# Designing a minibinder against tryptophan 7-halogenase

The target, tryptophan 7-halogenase from Candidatus Poseidoniales: MRIAIIGGNLNALLLSHMLLDNDDFEICIFEERAEIGFPIIGSGLLINHDQWFKLINSWIPNMTIKSNIFNDTGMVFHRGWLEKDLSHSFISRGGKIKVRTIVDILSHTSLSLQGAGGREISWEGDMVIDCSTSIVSSLIGILSTTQPSSGWQRSDHLWESWHSSDSSNLPENVVEMISSMSDNFENNTIDHAFKQSNKLCNSILKGNDKE

The starting binder, 66 residues long: SLEKLLEKTKETLEKARKNGTVEDLIMLWVFKLQLEHILEEGGPSPEEEEEIEKAIEEIEEELEKN

The predicted pose of the binder on its target:
């Protein structure tokens, strides 16, 4: 079964690994950015790790990024490197990723692809899954060297905190800003990405079993 | 008790929706989800419960100044 996934984000990578755990799917991810995981979009927070961390560990046996513990039940990741580690494992499992590729959906089984140089080609397969997301301006993530009033610390000692984009109370010593994919912070969490991907995976597997 | 702490967290969250910053809302929402999960799975250490309670009380005190 040949599957195209649009977007090279956390949802897409989690879904791909869940699918590969269940069957020999042929999966290709198409991503507009030049590189998986960068620039960072979304939070590195996994609020309740005991449900999802064993899956992460099963997919990335030699994880290059350390997580930091948050309140005994949570973990803090570098989200960009988590996505990159997942992408490397996905490729080692036979998956394909095409970066710098703009996609137009033609049907539930076909795409128009445009890569570098403007050349347009078609893709046909068994299923097209749209995991693409938009960036919103209402929330921003901040990485700082100084502890903010509310936030969580990564294993590299940087503090992640999230703010209204019009906040006058941003942390001192900002190193980087992180884009939000939703007006609701919950939708930026790793937990949310897992929940969405798990639901979608179960739906796909249920349809496939009817064959 | 964890049930009492969860109820206090929900009450504080409602206050923060009216008078709080987005930052306070995010932290309270995180604590609510952690407490709900702990109650389903069988409860935390006393140290973890005390840390969450202290953090909620600090947020409540800030909200009362407004």

The target site combines aromatic and aliphatic residues (Ile47, Phe70, Trp152, Trp162, Phe185) with polar loops around Asn48, Asn71, Ser149 and Asn169. Nothing here has been assayed: all structures and effects on binding are a model's predictions.

## The face of the second helix

The starting binder has no reliable pose, so its contacts are unknown. Do Gln34 to Glu and Ile38 to Ala in its second helix, with Glu48 to Lys in its third, improve recognition of the target?

Prediction: No, recognition is about the same. The pose remains uncertain, and the starting design stays.

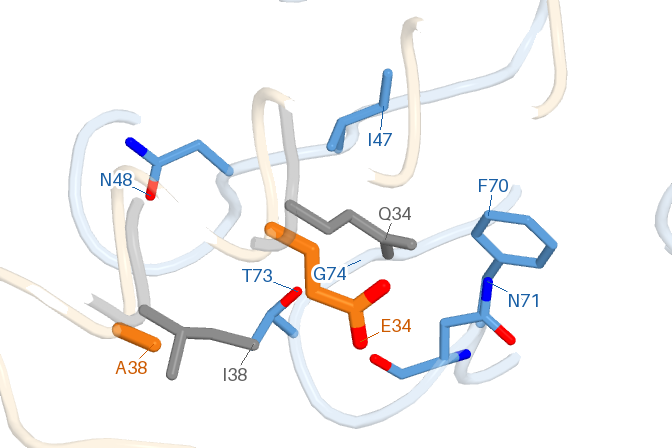
Gln34 to Glu and Ile38 to Ala near target Ile47, Asn48 and Asn71, with old side chains gray, new ones orange and target residues blue. Only one of the repeated predictions is pictured each time, with dashes for its possible hydrogen bonds; only those that persist from model to model count as bonds in the text.

Does replacing the binder's Gln34 with Met, on its own, hurt or help binding?

Prediction: It hurts. This candidate also lacks a dependable pose, so contacts cannot explain the loss.

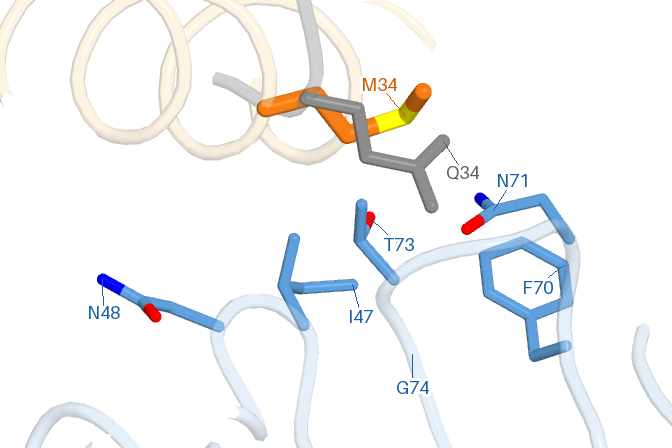
Gln34 to Met near target Ile47, Asn71 and Thr73.

Ile26 lies earlier in the same helix. Is the Ile26 to Leu candidate a poorer binder than the starting design?

Prediction: Yes, poorer. Leucine keeps the size while moving the branch outward, and no clear pose emerges.

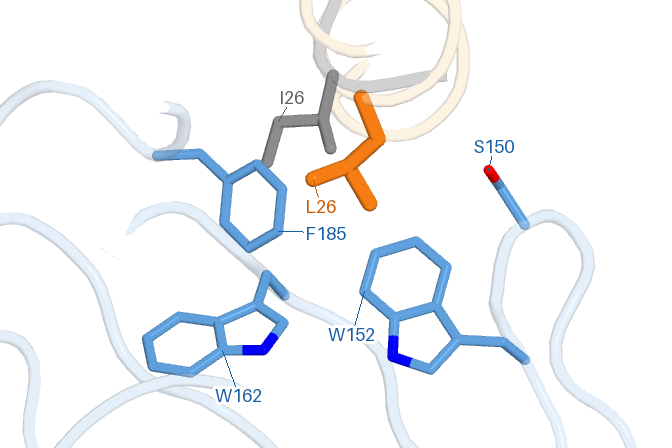
Ile26 to Leu near target Trp152, Trp162 and Phe185.

Does Ile26 to Val, which removes a carbon, sacrifice binding strength?

Prediction: No, strength improves greatly. The binder now has a defined pose, with Val26 against target Trp162 and Phe185. These rings probably leave room for valine but not for the larger isoleucine or leucine. This becomes the best design so far.

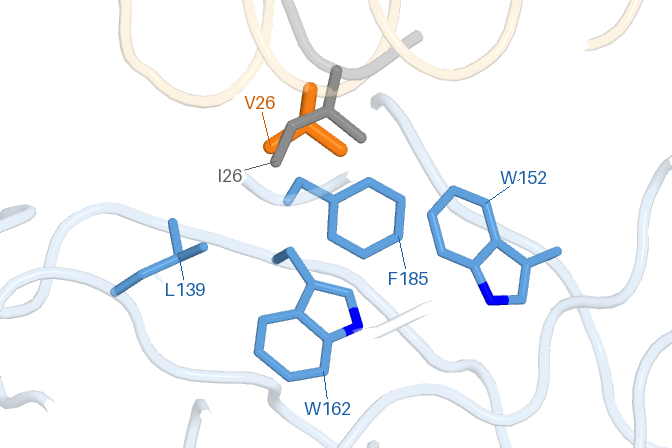
Ile26 to Val beside target Trp152, Trp162 and Phe185.

## The ends of the second helix

Binder His37 rests on target Asn48, while Thr21, in the loop before the helix, and Glu51, in the third helix, have no lasting contacts. Do Thr21 to Asp, His37 to Tyr and Glu51 to Arg improve recognition?

Prediction: Yes, it improves, and all three are carried forward. Tyr37 keeps the Asn48 contact and hydrogen-bonds to target Asp50, Asp21 grazes Asn169, and Arg51 has no steady partner. The new bond may contribute, but no replacement can take sole credit.

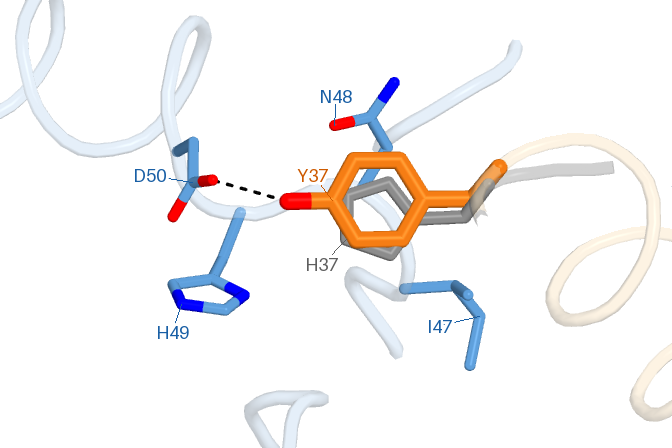
His37 to Tyr beside target Asn48 and Asp50.

Tyr37 now engages Asn48 and Asp50, and binder Glu40 just brushes Asn48. Do Tyr37 to His and Glu40 to Leu hurt or help?

Prediction: They hurt binding. Leu40 finds no partner, and His37 stays on Asn48 without bonding to Asp50. That loss may matter, although the backbone of binder Leu33 gains a bond to Asn48.

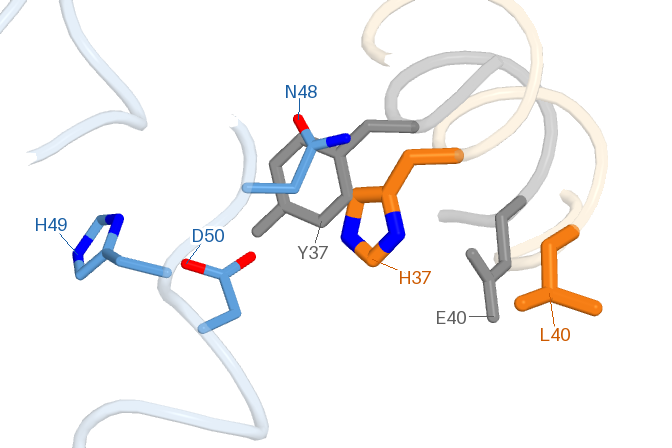
Tyr37 to His and Glu40 to Leu near target Asn48 and Asp50.

Binder Asp24, near the start of the helix, has no steady target contact in this design. Is Asp24 to Phe a poorer binder than the best design so far?

Prediction: Yes, far poorer, and the pose becomes uncertain again. A bulky, nonpolar ring may not suit the nearby serine loop of the target.

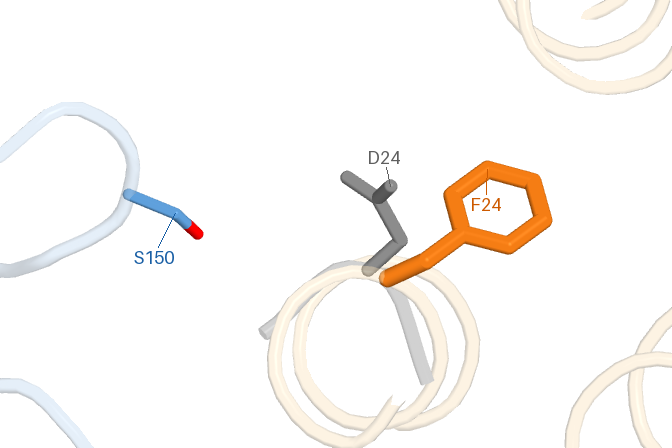
Asp24 to Phe near target Ser150.

## The middle of the second helix

Binder Trp29 lies against target Asn184, Phe185 and Glu186, and Leu33 against Ile47 and Glu186. Do Trp29 to Phe and Leu33 to Glu sacrifice binding strength?

Prediction: No, strength rises greatly, and both join the best design so far. Phe29 packs against Ile47, Phe185 and Glu186. Glu33 still touches Ile47, bonds through its backbone to Asn48 and forms a salt bridge with target Lys195, despite sitting near negative Glu186.

Elsewhere, binder Ser1 gains a hydrogen bond to Asp72 and binder Lys15 bonds to Ser149, while Glu23 lets go of target Ser167 and Val30 of Phe70. The smaller ring and the charge pair may together reseat the helix.

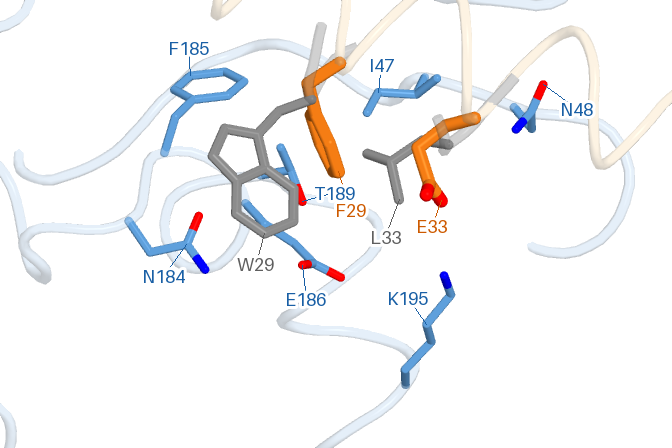
Trp29 to Phe and Leu33 to Glu among target Ile47, Phe185, Glu186 and Lys195.

## The edges of the interface

Val22, at the start of the binder's second helix, touches target His163 and Ser164. Does Val22 to Ile improve recognition?

Prediction: No, it is essentially unaffected. Ile22 touches only His163, so the extra carbon seems to offer little. Valine stays.

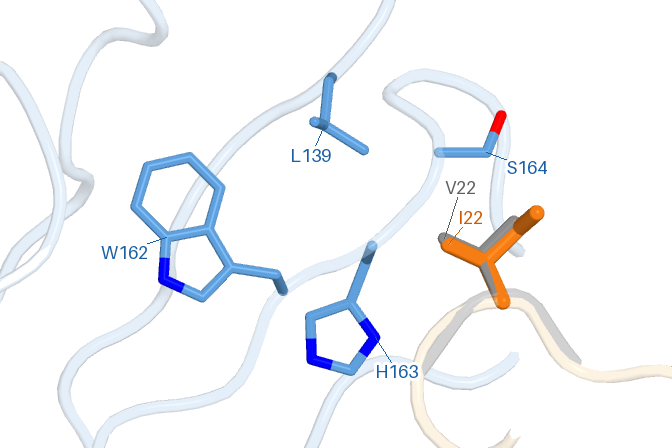
Val22 to Ile beside target His163 and Ser164.

At the far end of that helix, Glu41 sits near the like charge of target Asp50. Does Glu41 to Val hurt or help?

Prediction: It hurts binding badly. Val41 makes no steady contact, the Ser1 and Lys15 bonds disappear, and binder Glu48 approaches negative Asp72. Removing a repulsion should help, so local contacts do not explain this, though valine's poor fit to helices might contribute.

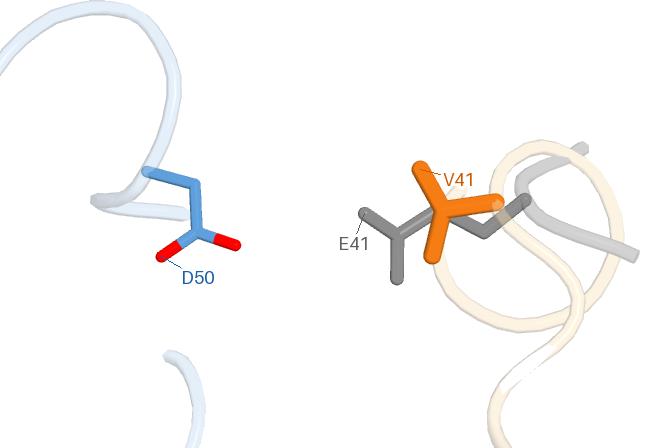
Glu41 to Val near target Asp50.

Binder Ser1 bonds through its backbone to target Asp72, and Asp21 now hydrogen-bonds to Asn169. Does combining Ser1 to His with Asp21 to Leu give a poorer binder?

Prediction: Yes, much poorer. His1 loses its contact, Leu21 only skims Asn169, and Lys15 no longer bonds to Ser149. Leucine's side chain cannot hydrogen-bond, but either replacement could be responsible.

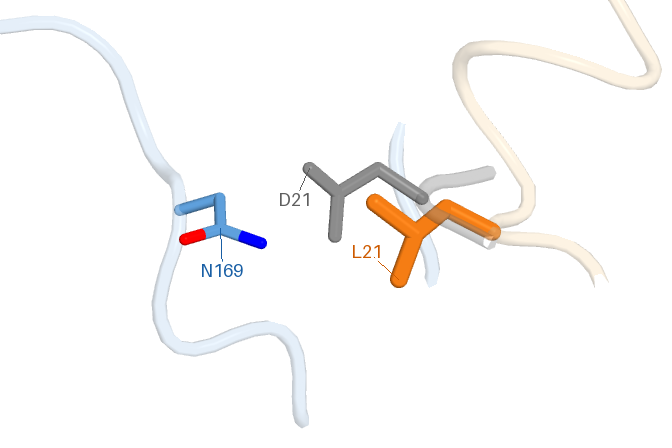
Asp21 to Leu near target Asn169.

## Around target Ile47 and the serine loop

Binder Val30 packs against target Leu45, Ile47 and Trp152. Gln34 lies on Ile47 and hydrogen-bonds to its backbone, Asn71 and Thr73, while Glu41 is near Asp50. Do Val30 to Ala, Gln34 to Glu and Glu41 to Asp sacrifice strength?

Prediction: Yes, a great deal. Ala30 touches Ile47 and Phe70 but leaves Leu45 and Trp152. Glu34 keeps Asn71 and Thr73 but loses Ile47, perhaps because it lacks glutamine's amide donor, and Asp41 has no steady contact. Thinner packing and the missing backbone bond may both count.

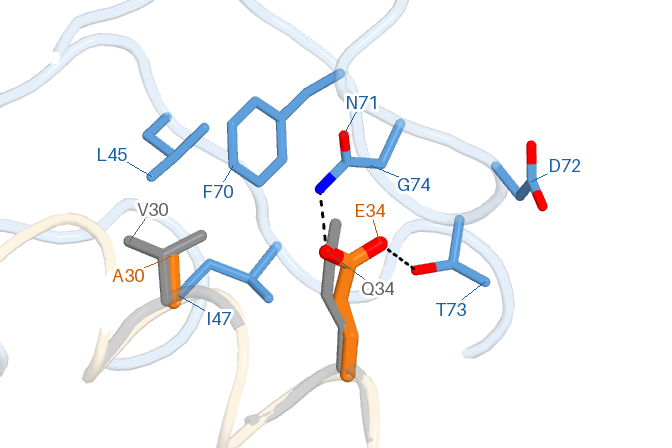
Gln34 to Glu and Val30 to Ala near target Leu45, Ile47, Asn71 and Thr73.

Binder Glu23 hydrogen-bonds to target His163 and the backbones of Ser149, Ser150 and Trp162. Glu33 pairs with Lys195, and Gln34 links Ile47, Asn71 and Thr73. Do Glu23 to Ile, Glu33 to Val and Gln34 to Asn improve recognition?

Prediction: No, it worsens. Ile23 lies against Ser150 and His163 without hydrogen bonds, Val33 touches Ile47 but forms no salt bridge, and the shorter Asn34 misses Ile47. The remaining packing apparently cannot make up for these polar losses.

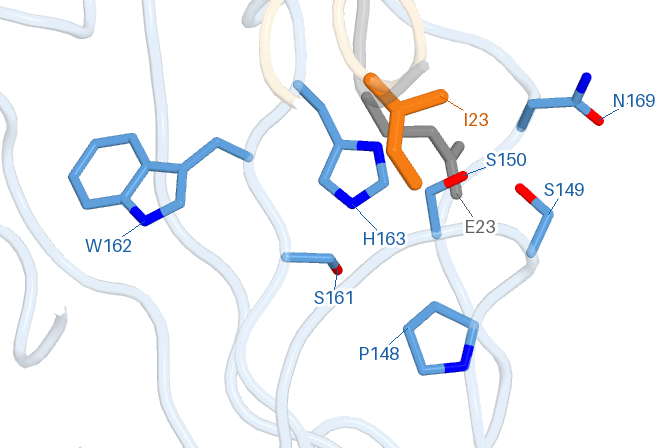
Glu23 to Ile among target Ser149, Ser150, Trp162 and His163.

In the best design so far, Asp24 hydrogen-bonds to target Ser149 and Ser150, while Glu62, in the third helix, has no target partner. Do Asp24 to Ala and Glu62 to Ile hurt or help?

Prediction: They hurt binding severely. Neither new residue holds a contact, and the Ser1 and Lys15 bonds vanish too. The lost serine bonds are the likelier cause.

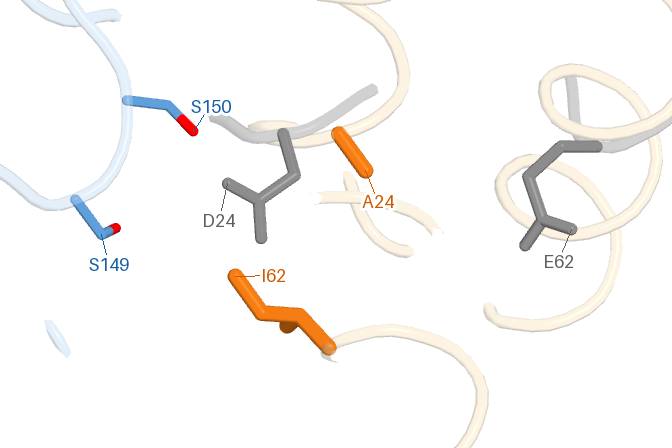
Asp24 to Ala and Glu62 to Ile, with target Ser149 and Ser150.

Is Asp24 to Ala alone, with Glu62 retained, a poorer binder than the best design so far?

Prediction: Yes, far poorer, so this replacement is enough to do the damage. The same bonds are lost. Aspartate, which accepts hydrogen bonds from serine hydroxyls, probably steadies the binder against this loop in a way neither alanine nor phenylalanine can.

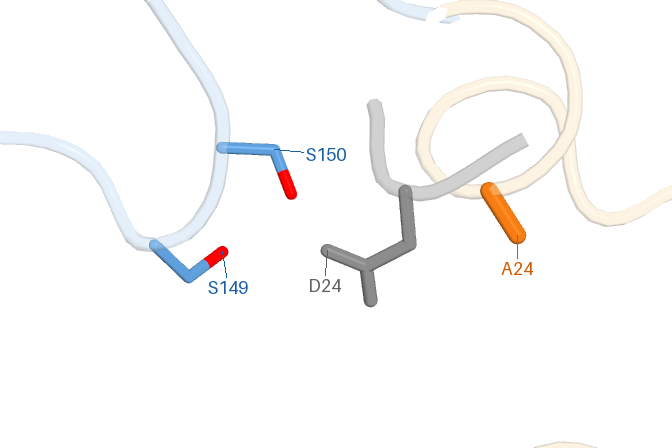
Asp24 to Ala beside target Ser149 and Ser150.

Binder Val30 sits against Leu45, Ile47 and Trp152, Tyr37 engages Asn48 and Asp50, and Glu41 is near Asp50. Do Val30 to Ile, Tyr37 to Asn and Glu41 to Met sacrifice strength?

Prediction: No, strength is roughly preserved, and the best design so far stands. Ile30 also reaches Phe185, Asn37 keeps a bond to Asp50, and Met41 grazes Asp50. Lys15 and Glu23 lose some bonds to the serine loop, so gains and losses may cancel.

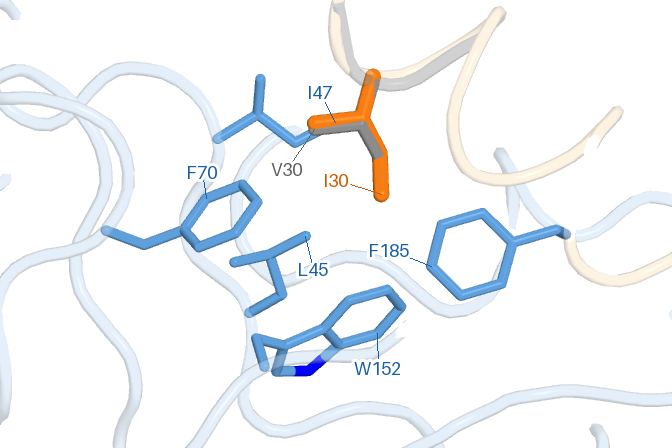
Val30 to Ile among target Leu45, Ile47, Trp152 and Phe185.

Binder Asp21 bonds to Asn169, while Val30 and Gln34 both lie against Ile47. Do Asp21 to Asn, Val30 to Ile and Gln34 to Arg improve recognition?

Prediction: No, it worsens sharply. Asn21 loses Asn169, and Arg34 bonds to Asn48 and rests on Thr73, giving up glutamine's bonds. Ile30 keeps its packing and adds Phe70. Since it appeared harmless in the previous candidate, the other replacements are more suspect.

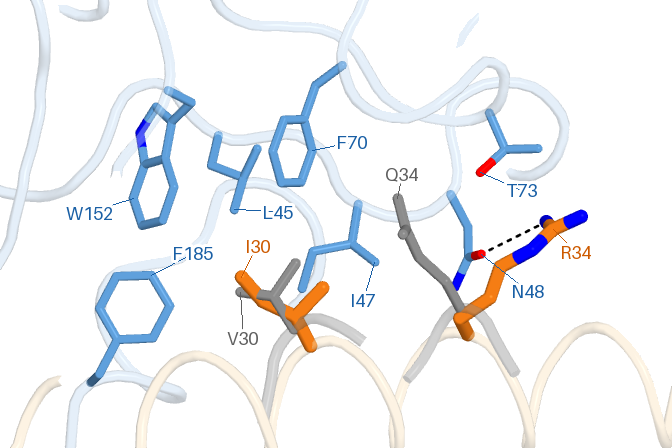
Val30 to Ile and Gln34 to Arg near target Ile47, Asn48, Thr73 and Trp152.

Binder Asp24 holds Ser149 and Ser150, and Tyr37 holds Asn48 and Asp50. Do Asp24 to Ala and Tyr37 to Asn hurt or help?

Prediction: They hurt binding greatly. Ala24 loses the serines, and this time Asn37 touches only Asn48. The alanine was very costly alone, so it could account for the result.

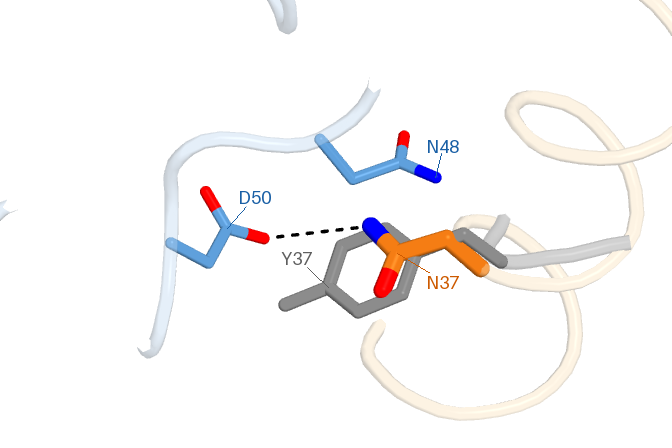
Tyr37 to Asn beside target Asn48 and Asp50.

## The whole interface

The best design overall carries Thr21 to Asp, Ile26 to Val, Trp29 to Phe, Leu33 to Glu, His37 to Tyr and Glu51 to Arg. It has a confident pose and is predicted to bind far better than the start.

Its sequence: SLEKLLEKTKETLEKARKNGDVEDLVMLFVFKEQLEYILEEGGPSPEEEERIEKAIEEIEEELEKN

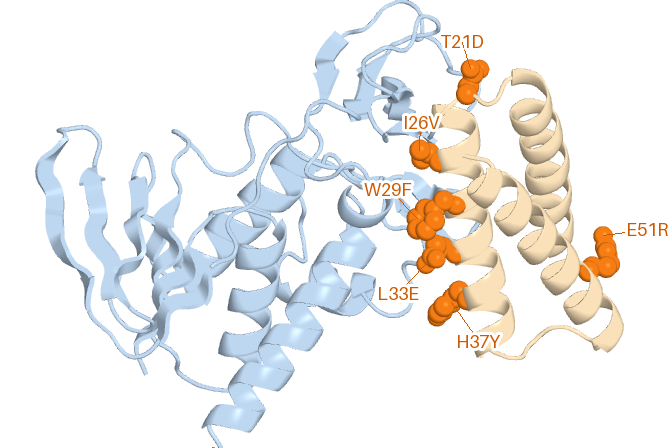
The final complex, with the target pale blue, the binder pale orange and side chains that differ from the start as orange spheres.

What does this target want from a binder? The predictions favor one helix with a compact hydrophobic center. Val26 meets target Trp152, Trp162 and Phe185, flanked by binder Met27, Phe29 and Val30. Position 26 prefers valine to its larger relatives, whereas positions 22 and 30 seem to tolerate isoleucine.

Around that center, they favor polar side chains, most clearly Asp24 for target Ser149 and Ser150. Evidence from grouped replacements also supports Asp21 for Asn169, Glu23 for the serine loop and His163, Glu33 for Lys195, Gln34 for Ile47, Asn71 and Thr73, and a residue at 37 that can bond to Asp50.

They disfavor alanine or phenylalanine at 24, valine at 41, and combinations that trade hydrogen bonds for nonpolar contact. Many weaker candidates also lose the bonds made by binder Ser1 and Lys15, so check the whole modelled interface after every replacement.